Mutating an antibody Fv against a bacterial acyl CoA binding protein

The starting design was an antibody Fv with its light-chain CDR1 lying against the helices of a bacterial acyl CoA binding protein and its heavy-chain CDR2 against a target loop. All structures and outcomes here were computed rather than measured, so read every effect on binding as a prediction.

Target: MSTLAEQFKTAQEEVVQLNDAPDVQTKLKLYALYKQSSDGDVSGDRPSAINFVAQAKYDAWAKLKGTSNDDAMTQYVALVEELKKNDQ

Starting design: VH: QVQLVQSGAEVKKPGSSVKVSCKASGYTFPTYAMNWVRQAPGQGLEYLGIISIDDGYTNYNEKFKGRVTITADKSTSTAYMELSSLRSEDTAVYYCARTHVGYGSPDGGPDVWGQGTMVTVSS VL: DVVMTQSPLSLPVTLGQPASISCRSSQSLLDEIFGNLLYWFQQRPGQSPRRLIYQASNRDSGVPDRFSGSGSGTDFTLKISRVEAEDVGVYYCMQNVGKTYTFGQGTKLEIK

Computed backbone of the complex, before any changes:
């Protein structure tokens, strides 16, 4: 029986093997769940909108503030499993 | 309908300054950045700089740093570009153009452009 | 700065025939989340630029499906499958991976 940490690592490998890459909003959500799982709540100053990629990543992570590391891992695994079900 | 309406054409003497306005309507002004781009007669597009409306931060093309100032007034939904120490080679059409950079679905490139403002610098 | 190089700079085309415009960047434009940060604009004579394609391959609303964008990394192409008279103008590529936008030199499309 695999641990949550092992499931999380497996999900990271599986998401890059999907036949269809996720759309941008789903990729942002996966990024945010990864950061919350690994680093906890968002830290540092919000990037300027001039660097829109950095700001979008920060904002997606900031939406998860207060989510425990384990809950973020669980959500990440669940999202990847859902993507696998819909993958051709 | 999203619109960017710019101020009218200007004729200026060398050494003076010009300030072009760009009034936005039909969208949530602070969720966008405003870019300024110019085009000399018969030439391509040249980027001047950008202002993030939400936080007020600016970034300028190094070629124009020290001569260009970009500002915005949230209360009037208007962005401004001021170019000082004008020279004849500054004769161009000046465009404002918005980029979605805020909350929502940003795409990172200017999508709506103003009609352009001709600035002629001659003695 | 990221340098954007277009070819050809002048493109005479017979009505109804395809056209292809190349844009090359001095560094990769690929972002893992947003894809290729490459944009195509059309400027008809006497008009402001109009965005056609965002993030290399996504057509803006109201842009005819005869326009398509492709490519990744450093090499990009705008194609017009069947040129119409209204397509006359100058086409620009632009990047957004650096701190400032930079544009290609432009490709002037003419009907011959």

Numbering runs sequentially along each chain, not by an antibody scheme.

The first candidate put tyrosine in place of heavy-chain Asp54, valine in place of heavy-chain Asn59 and aspartate in place of light-chain Ile33. Asp54 had paired with target Arg46, Asn59 had touched target Ile50, and Ile33 had nestled among target Lys27, Leu28, Tyr31 and Lys57. Per the model, these mutations probably impaired recognition severely. No reliable pose emerged, and the blame could not be divided.

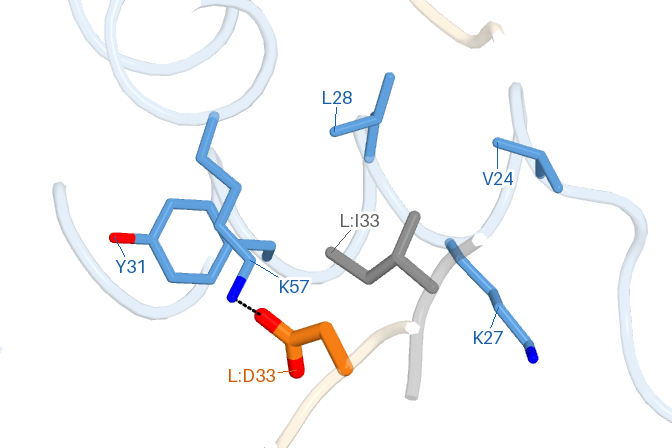
Aspartate (orange) in place of light-chain Ile33 (gray), with target Val24, Lys27, Leu28, Tyr31 and Lys57 in blue. The close-ups each come from a single predicted structure, whose polar contacts are dashed; the discussion ignores those that don't recur across predictions.

Next came tyrosine in place of light-chain Glu32, whose backbone hydrogen-bonded to target Lys27. This had a neutral influence on predicted binding. The bond survived, presumably because it needed no particular side chain.

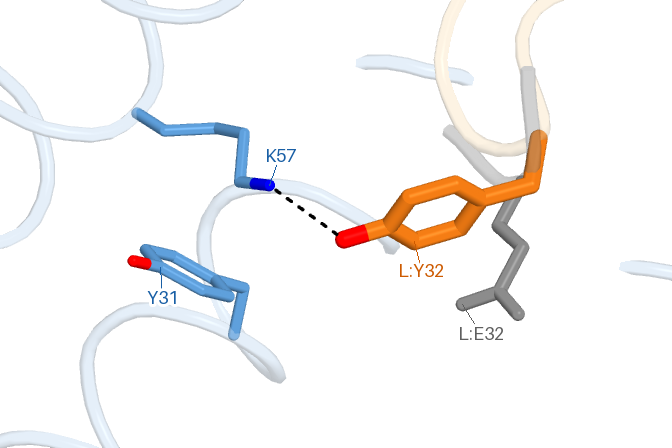
Tyrosine in place of light-chain Glu32, near target Tyr31 and Lys57.

Leucine went in place of heavy-chain Ala33, a CDR1 residue without lasting target contact. Carrying it, the binder was predicted to bind better than the starting design and became the running best. Leucine reached target Ala49 and Ile50, and heavy-chain Ser52 also met that isoleucine. Covering this hydrophobic loop patch apparently outweighed losing the salt bridge between heavy-chain Asp54 and target Arg46.

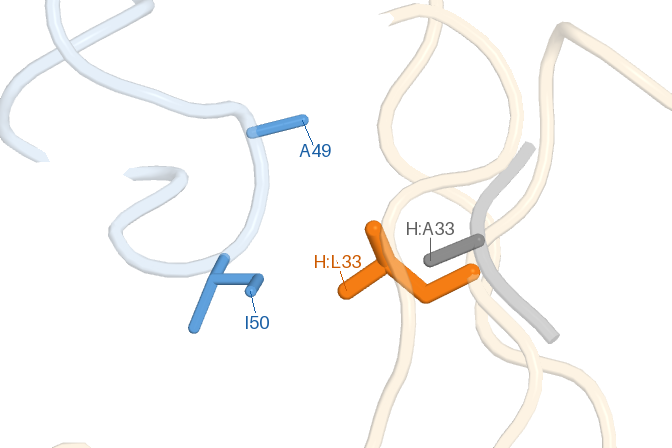
Leucine in place of heavy-chain Ala33, near target Ala49 and Ile50.

On that background, leucine went in place of light-chain Tyr39, which grazed target Phe52. The modelled complex was less stable. Light-chain Asp31 gained a salt bridge to target Lys57, but heavy-chain Val101 and Pro106 lost target Phe52, and heavy-chain Leu33 lost target Ile50. The tyrosine may have supported neighbouring loops.

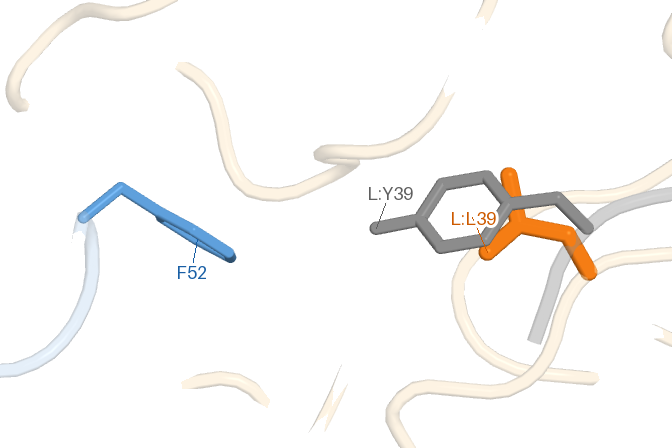
Leucine in place of light-chain Tyr39, near target Phe52.

Another candidate combined alanine in place of heavy-chain Asp54, now disengaged, arginine in place of heavy-chain Asp55, which hydrogen-bonded to target Ser48, and leucine in place of light-chain Phe34, which covered target Val24, Phe52, Val53 and Ala56. The model suggested greatly impaired recognition and gave no trustworthy pose. Losing the ring or the hydrogen bond could have contributed.

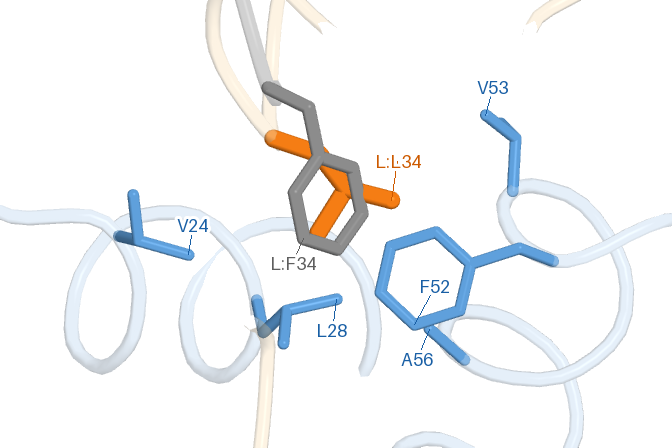
Leucine in place of light-chain Phe34, near target Val24, Leu28, Phe52, Val53 and Ala56.

Then came lysine in place of heavy-chain Tyr57 and alanine in place of both heavy-chain Gly104 and light-chain Leu37. The originals had respectively rested on target Ser48, brushed target Gln25 and pressed against target Phe52. The influence on predicted binding was neutral. Those contacts faded, perhaps offset by light-chain Asp31 pairing with target Lys57 and light-chain Phe34 reaching target Leu28.

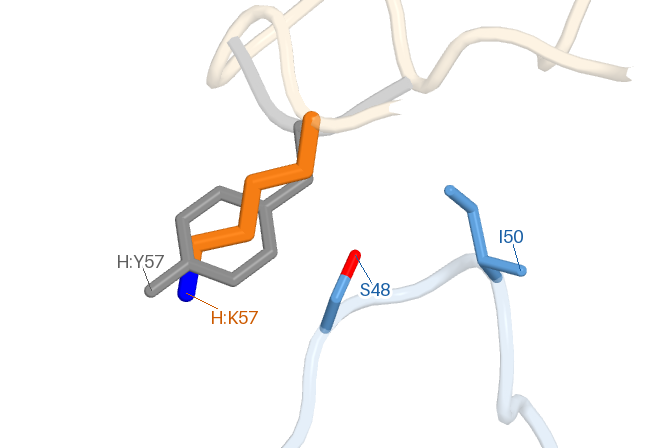
Lysine in place of heavy-chain Tyr57, near target Ser48 and Ile50.

Glutamate went in place of light-chain Gly98, a CDR3 residue with no regular target partner. The binder was expected to bind like the running best. Glutamate found no partner either.

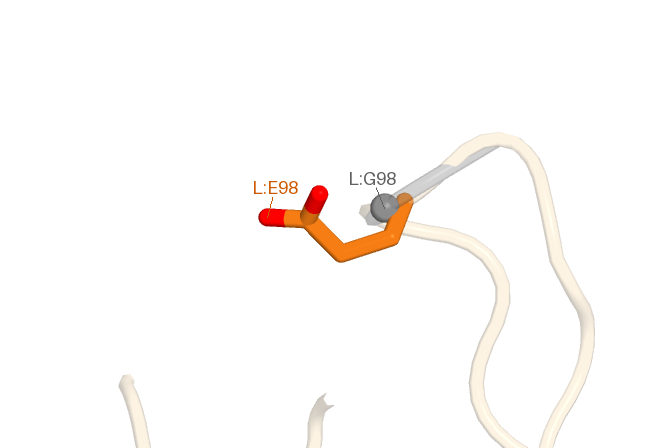
Glutamate in place of light-chain Gly98, with no target residue close enough to show.

Tryptophan was tried in place of light-chain Phe34, on the patch formed by target Val24, Phe52, Val53 and Ala56. Following this mutation, the computed complex was less stable. Tryptophan gained target Leu28 but lost Ala56, and heavy-chain Val101 slipped off target Phe52, suggesting that the larger ring fitted awkwardly.

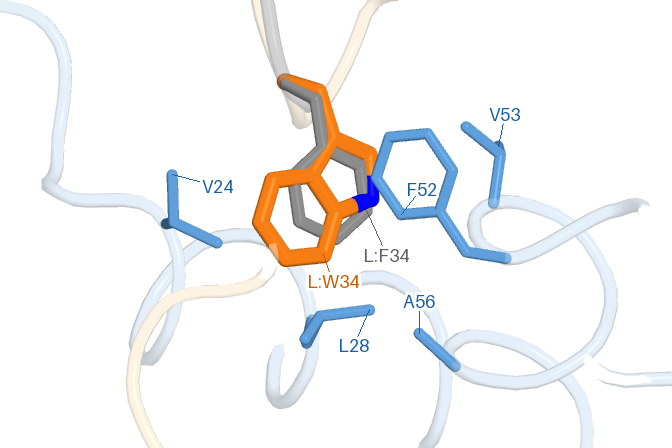
Tryptophan in place of light-chain Phe34, near target Val24, Leu28, Phe52, Val53 and Ala56.

Three aromatics arrived together: phenylalanine in place of heavy-chain Leu33 (on target Ala49 and Ile50), tyrosine in place of heavy-chain Pro106 (on target Phe52) and phenylalanine in place of light-chain Ile33 (on target Lys27, Leu28, Tyr31 and Lys57). Per the model, recognition probably suffered greatly. The pose shifted, heavy-chain Phe33 missed target Ile50, and heavy-chain Ser52, Asp55 and Val101 lost their contacts with the target loop. The combined bulk may have pushed the binder out of position.

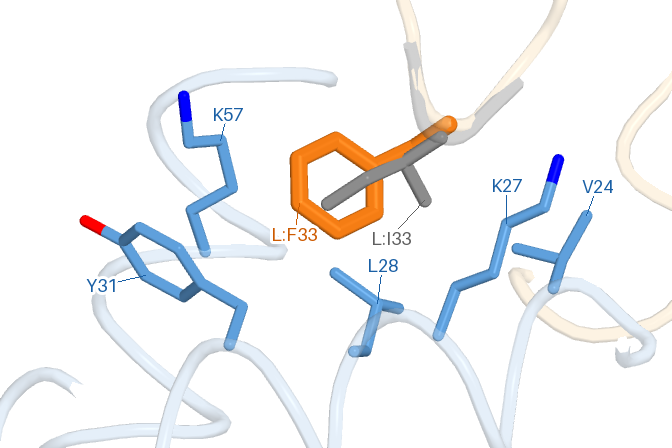
Phenylalanine in place of light-chain Ile33, near target Val24, Lys27, Leu28, Tyr31 and Lys57.

The next candidate had valine in place of heavy-chain Tyr57 (on target Ser48), asparagine in place of heavy-chain His100 (no persistent contact) and glutamate in place of light-chain Asp31 (on target Val53). Together they favored predicted binding, and all three joined the running best. Valine touched target Ser48 and Ile50, while glutamate kept target Val53 and formed a salt bridge with Lys57, plausibly through its longer reach. Heavy-chain Pro106 lost target Phe52. No single mutation could be credited.

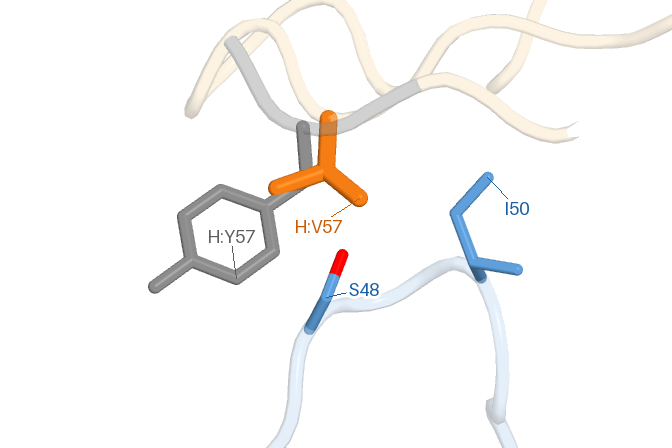
Valine in place of heavy-chain Tyr57, near target Ser48 and Ile50.

Arginine then went in place of light-chain Phe34, still on target Val24, Phe52, Val53 and Ala56. Carrying it, the binder was predicted to bind far worse than the running best. Arginine kept all but Ala56, so the likely cost was putting a charge on a hydrophobic surface.

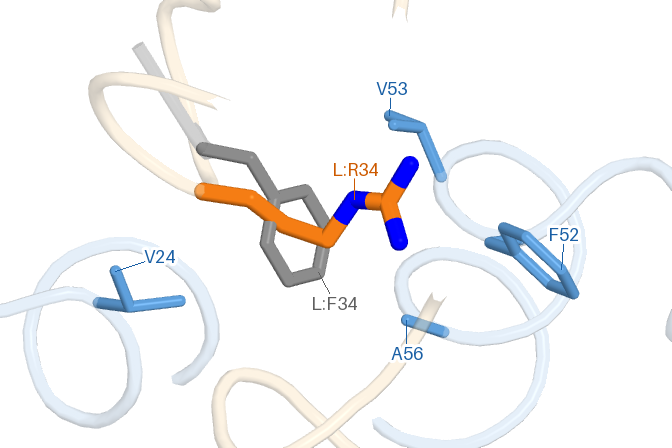
Arginine in place of light-chain Phe34, near target Val24, Phe52, Val53 and Ala56.

Threonine went in place of heavy-chain Asp55, the hydrogen-bond partner of target Ser48. The modelled complex was about equally stable. The bond vanished, as did heavy-chain Val57's contact with that serine, suggesting that neither mattered much.

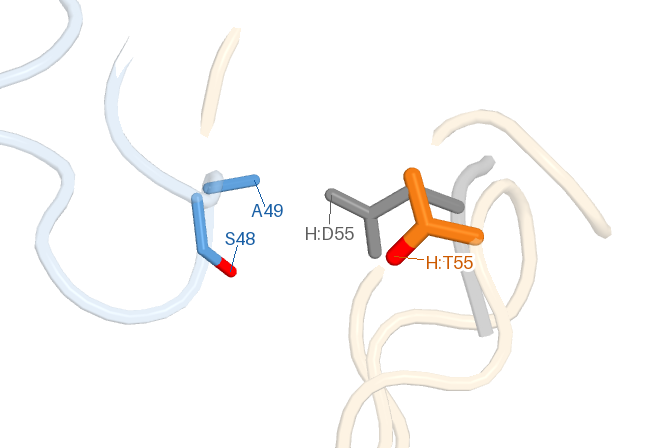
Threonine in place of heavy-chain Asp55, near target Ser48 and Ala49.

Phenylalanine in place of heavy-chain Asn59 came with leucine in place of heavy-chain Gly108 and glutamine in place of light-chain Glu32. Asn59 had skimmed target Ile50, Gly108 had skimmed target Phe52, and Glu32 by then had a salt bridge to target Lys57. The model pointed to sharply impaired recognition. Both larger residues engaged their neighbours, but the salt bridge disappeared, along with heavy-chain contacts to target Ser48 and Ala49. Crowding, lost charge or both may explain it.

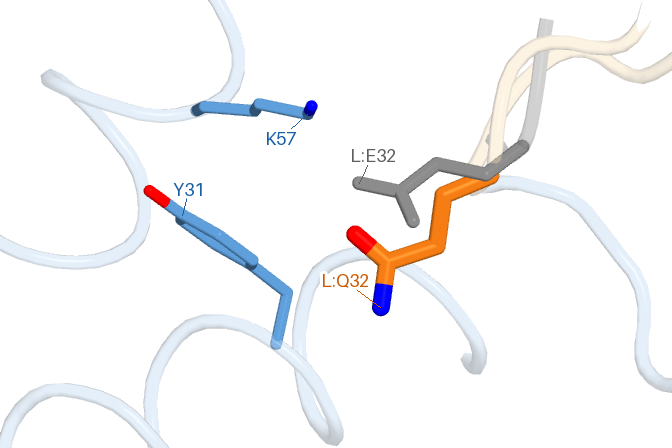
Glutamine in place of light-chain Glu32, near target Tyr31 and Lys57.

Another candidate had threonine in place of heavy-chain Pro30, valine in place of heavy-chain Gly108 and proline in place of light-chain Thr100. Only the glycine had touched the target, lightly, at Phe52. The set was neutral for predicted binding. Valine and light-chain Asn96 settled against target Phe52, and light-chain Lys99 hydrogen-bonded to the backbone of target Ile50. Losing light-chain Glu31's salt bridge may have cancelled these gains.

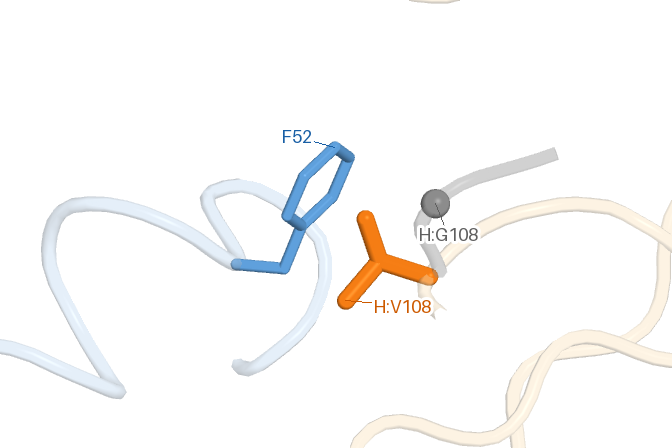
Valine in place of heavy-chain Gly108, near target Phe52.

Aspartate was tried alone in place of light-chain Ile33, which lay against target Lys27, Leu28 and Lys57. The binder was predicted to bind far worse than the running best, with no dependable pose. Despite the nearby positive charges, this site probably presented mainly leucine and the lysines' hydrocarbon stems.

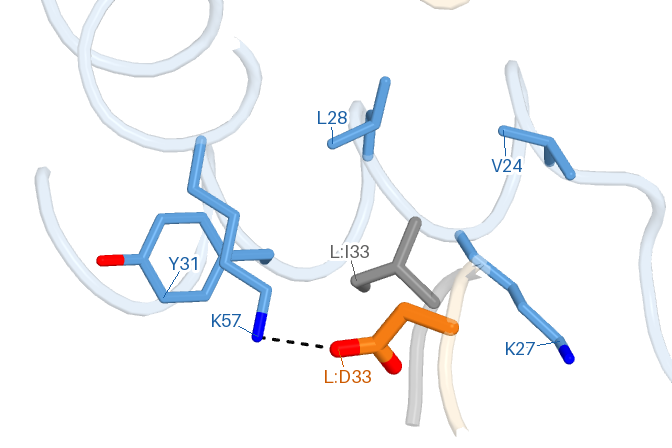
Aspartate in place of light-chain Ile33, near target Val24, Lys27, Leu28, Tyr31 and Lys57.

Aspartate next went in place of heavy-chain Thr31, which had no consistent target contact. The computed complex was about as stable as before, likely because aspartate also stayed out of the interface.

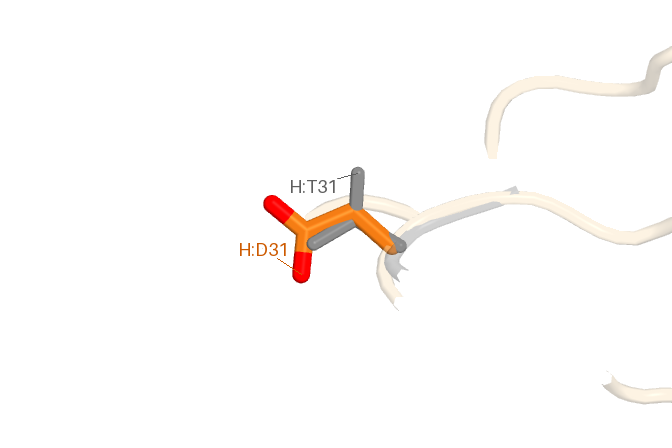
Aspartate in place of heavy-chain Thr31, with no target residue close enough to show.

Asparagine went in place of heavy-chain Gly102, an unengaged CDR3 residue. Per the model, this probably left recognition intact. The added side chain picked up no lasting contact.

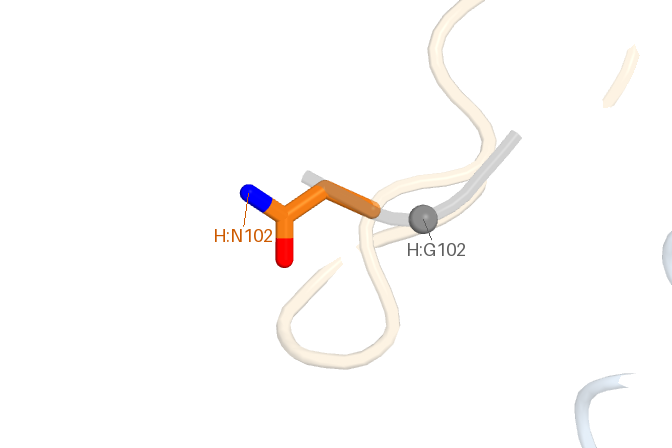
Asparagine in place of heavy-chain Gly102, with no target residue close enough to show.

The best design overall carried heavy-chain Leu33, Val57 and Asn100 with light-chain Glu31. Its interface was confidently modelled, and it was predicted to bind far better than the start.

Final design: VH: QVQLVQSGAEVKKPGSSVKVSCKASGYTFPTYLMNWVRQAPGQGLEYLGIISIDDGVTNYNEKFKGRVTITADKSTSTAYMELSSLRSEDTAVYYCARTNVGYGSPDGGPDVWGQGTMVTVSS VL: DVVMTQSPLSLPVTLGQPASISCRSSQSLLEEIFGNLLYWFQQRPGQSPRRLIYQASNRDSGVPDRFSGSGSGTDFTLKISRVEAEDVGVYYCMQNVGKTYTFGQGTKLEIK

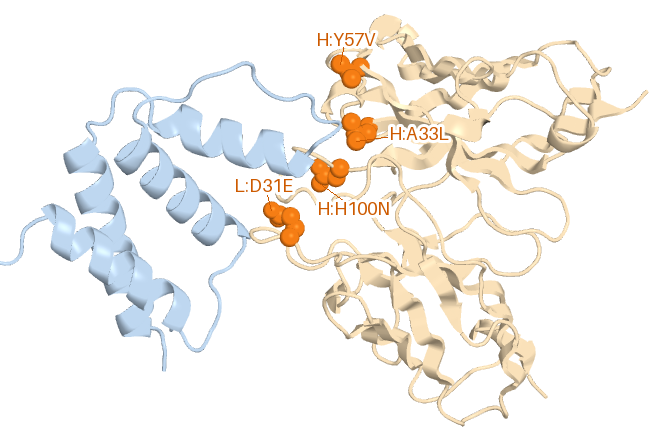
The final complex, with the target pale blue, the binder pale orange and the mutated side chains as orange spheres.

For this target, the predictions favored well-fitted hydrophobic side chains in two areas. On the helices, light-chain Ile33 covered target Lys27, Leu28 and Lys57, and light-chain Phe34 covered target Val24, Phe52, Val53 and Ala56. On the loop, target Ala49 and Ile50 suited leucine at heavy-chain position 33, accompanied by heavy-chain Ile50, Ser52, Val57 and Val101. Light-chain Glu31 and Glu32 paired with target Lys57, though the value of those salt bridges was never isolated.

The predictions argued against aspartate at light-chain position 33, arginine or tryptophan at light-chain position 34, shrinking light-chain Tyr39 to leucine, and adding several bulky residues at once. Heavy-chain positions 31, 55 and 102 and light-chain position 98 each tolerated a polar replacement without predicted gain.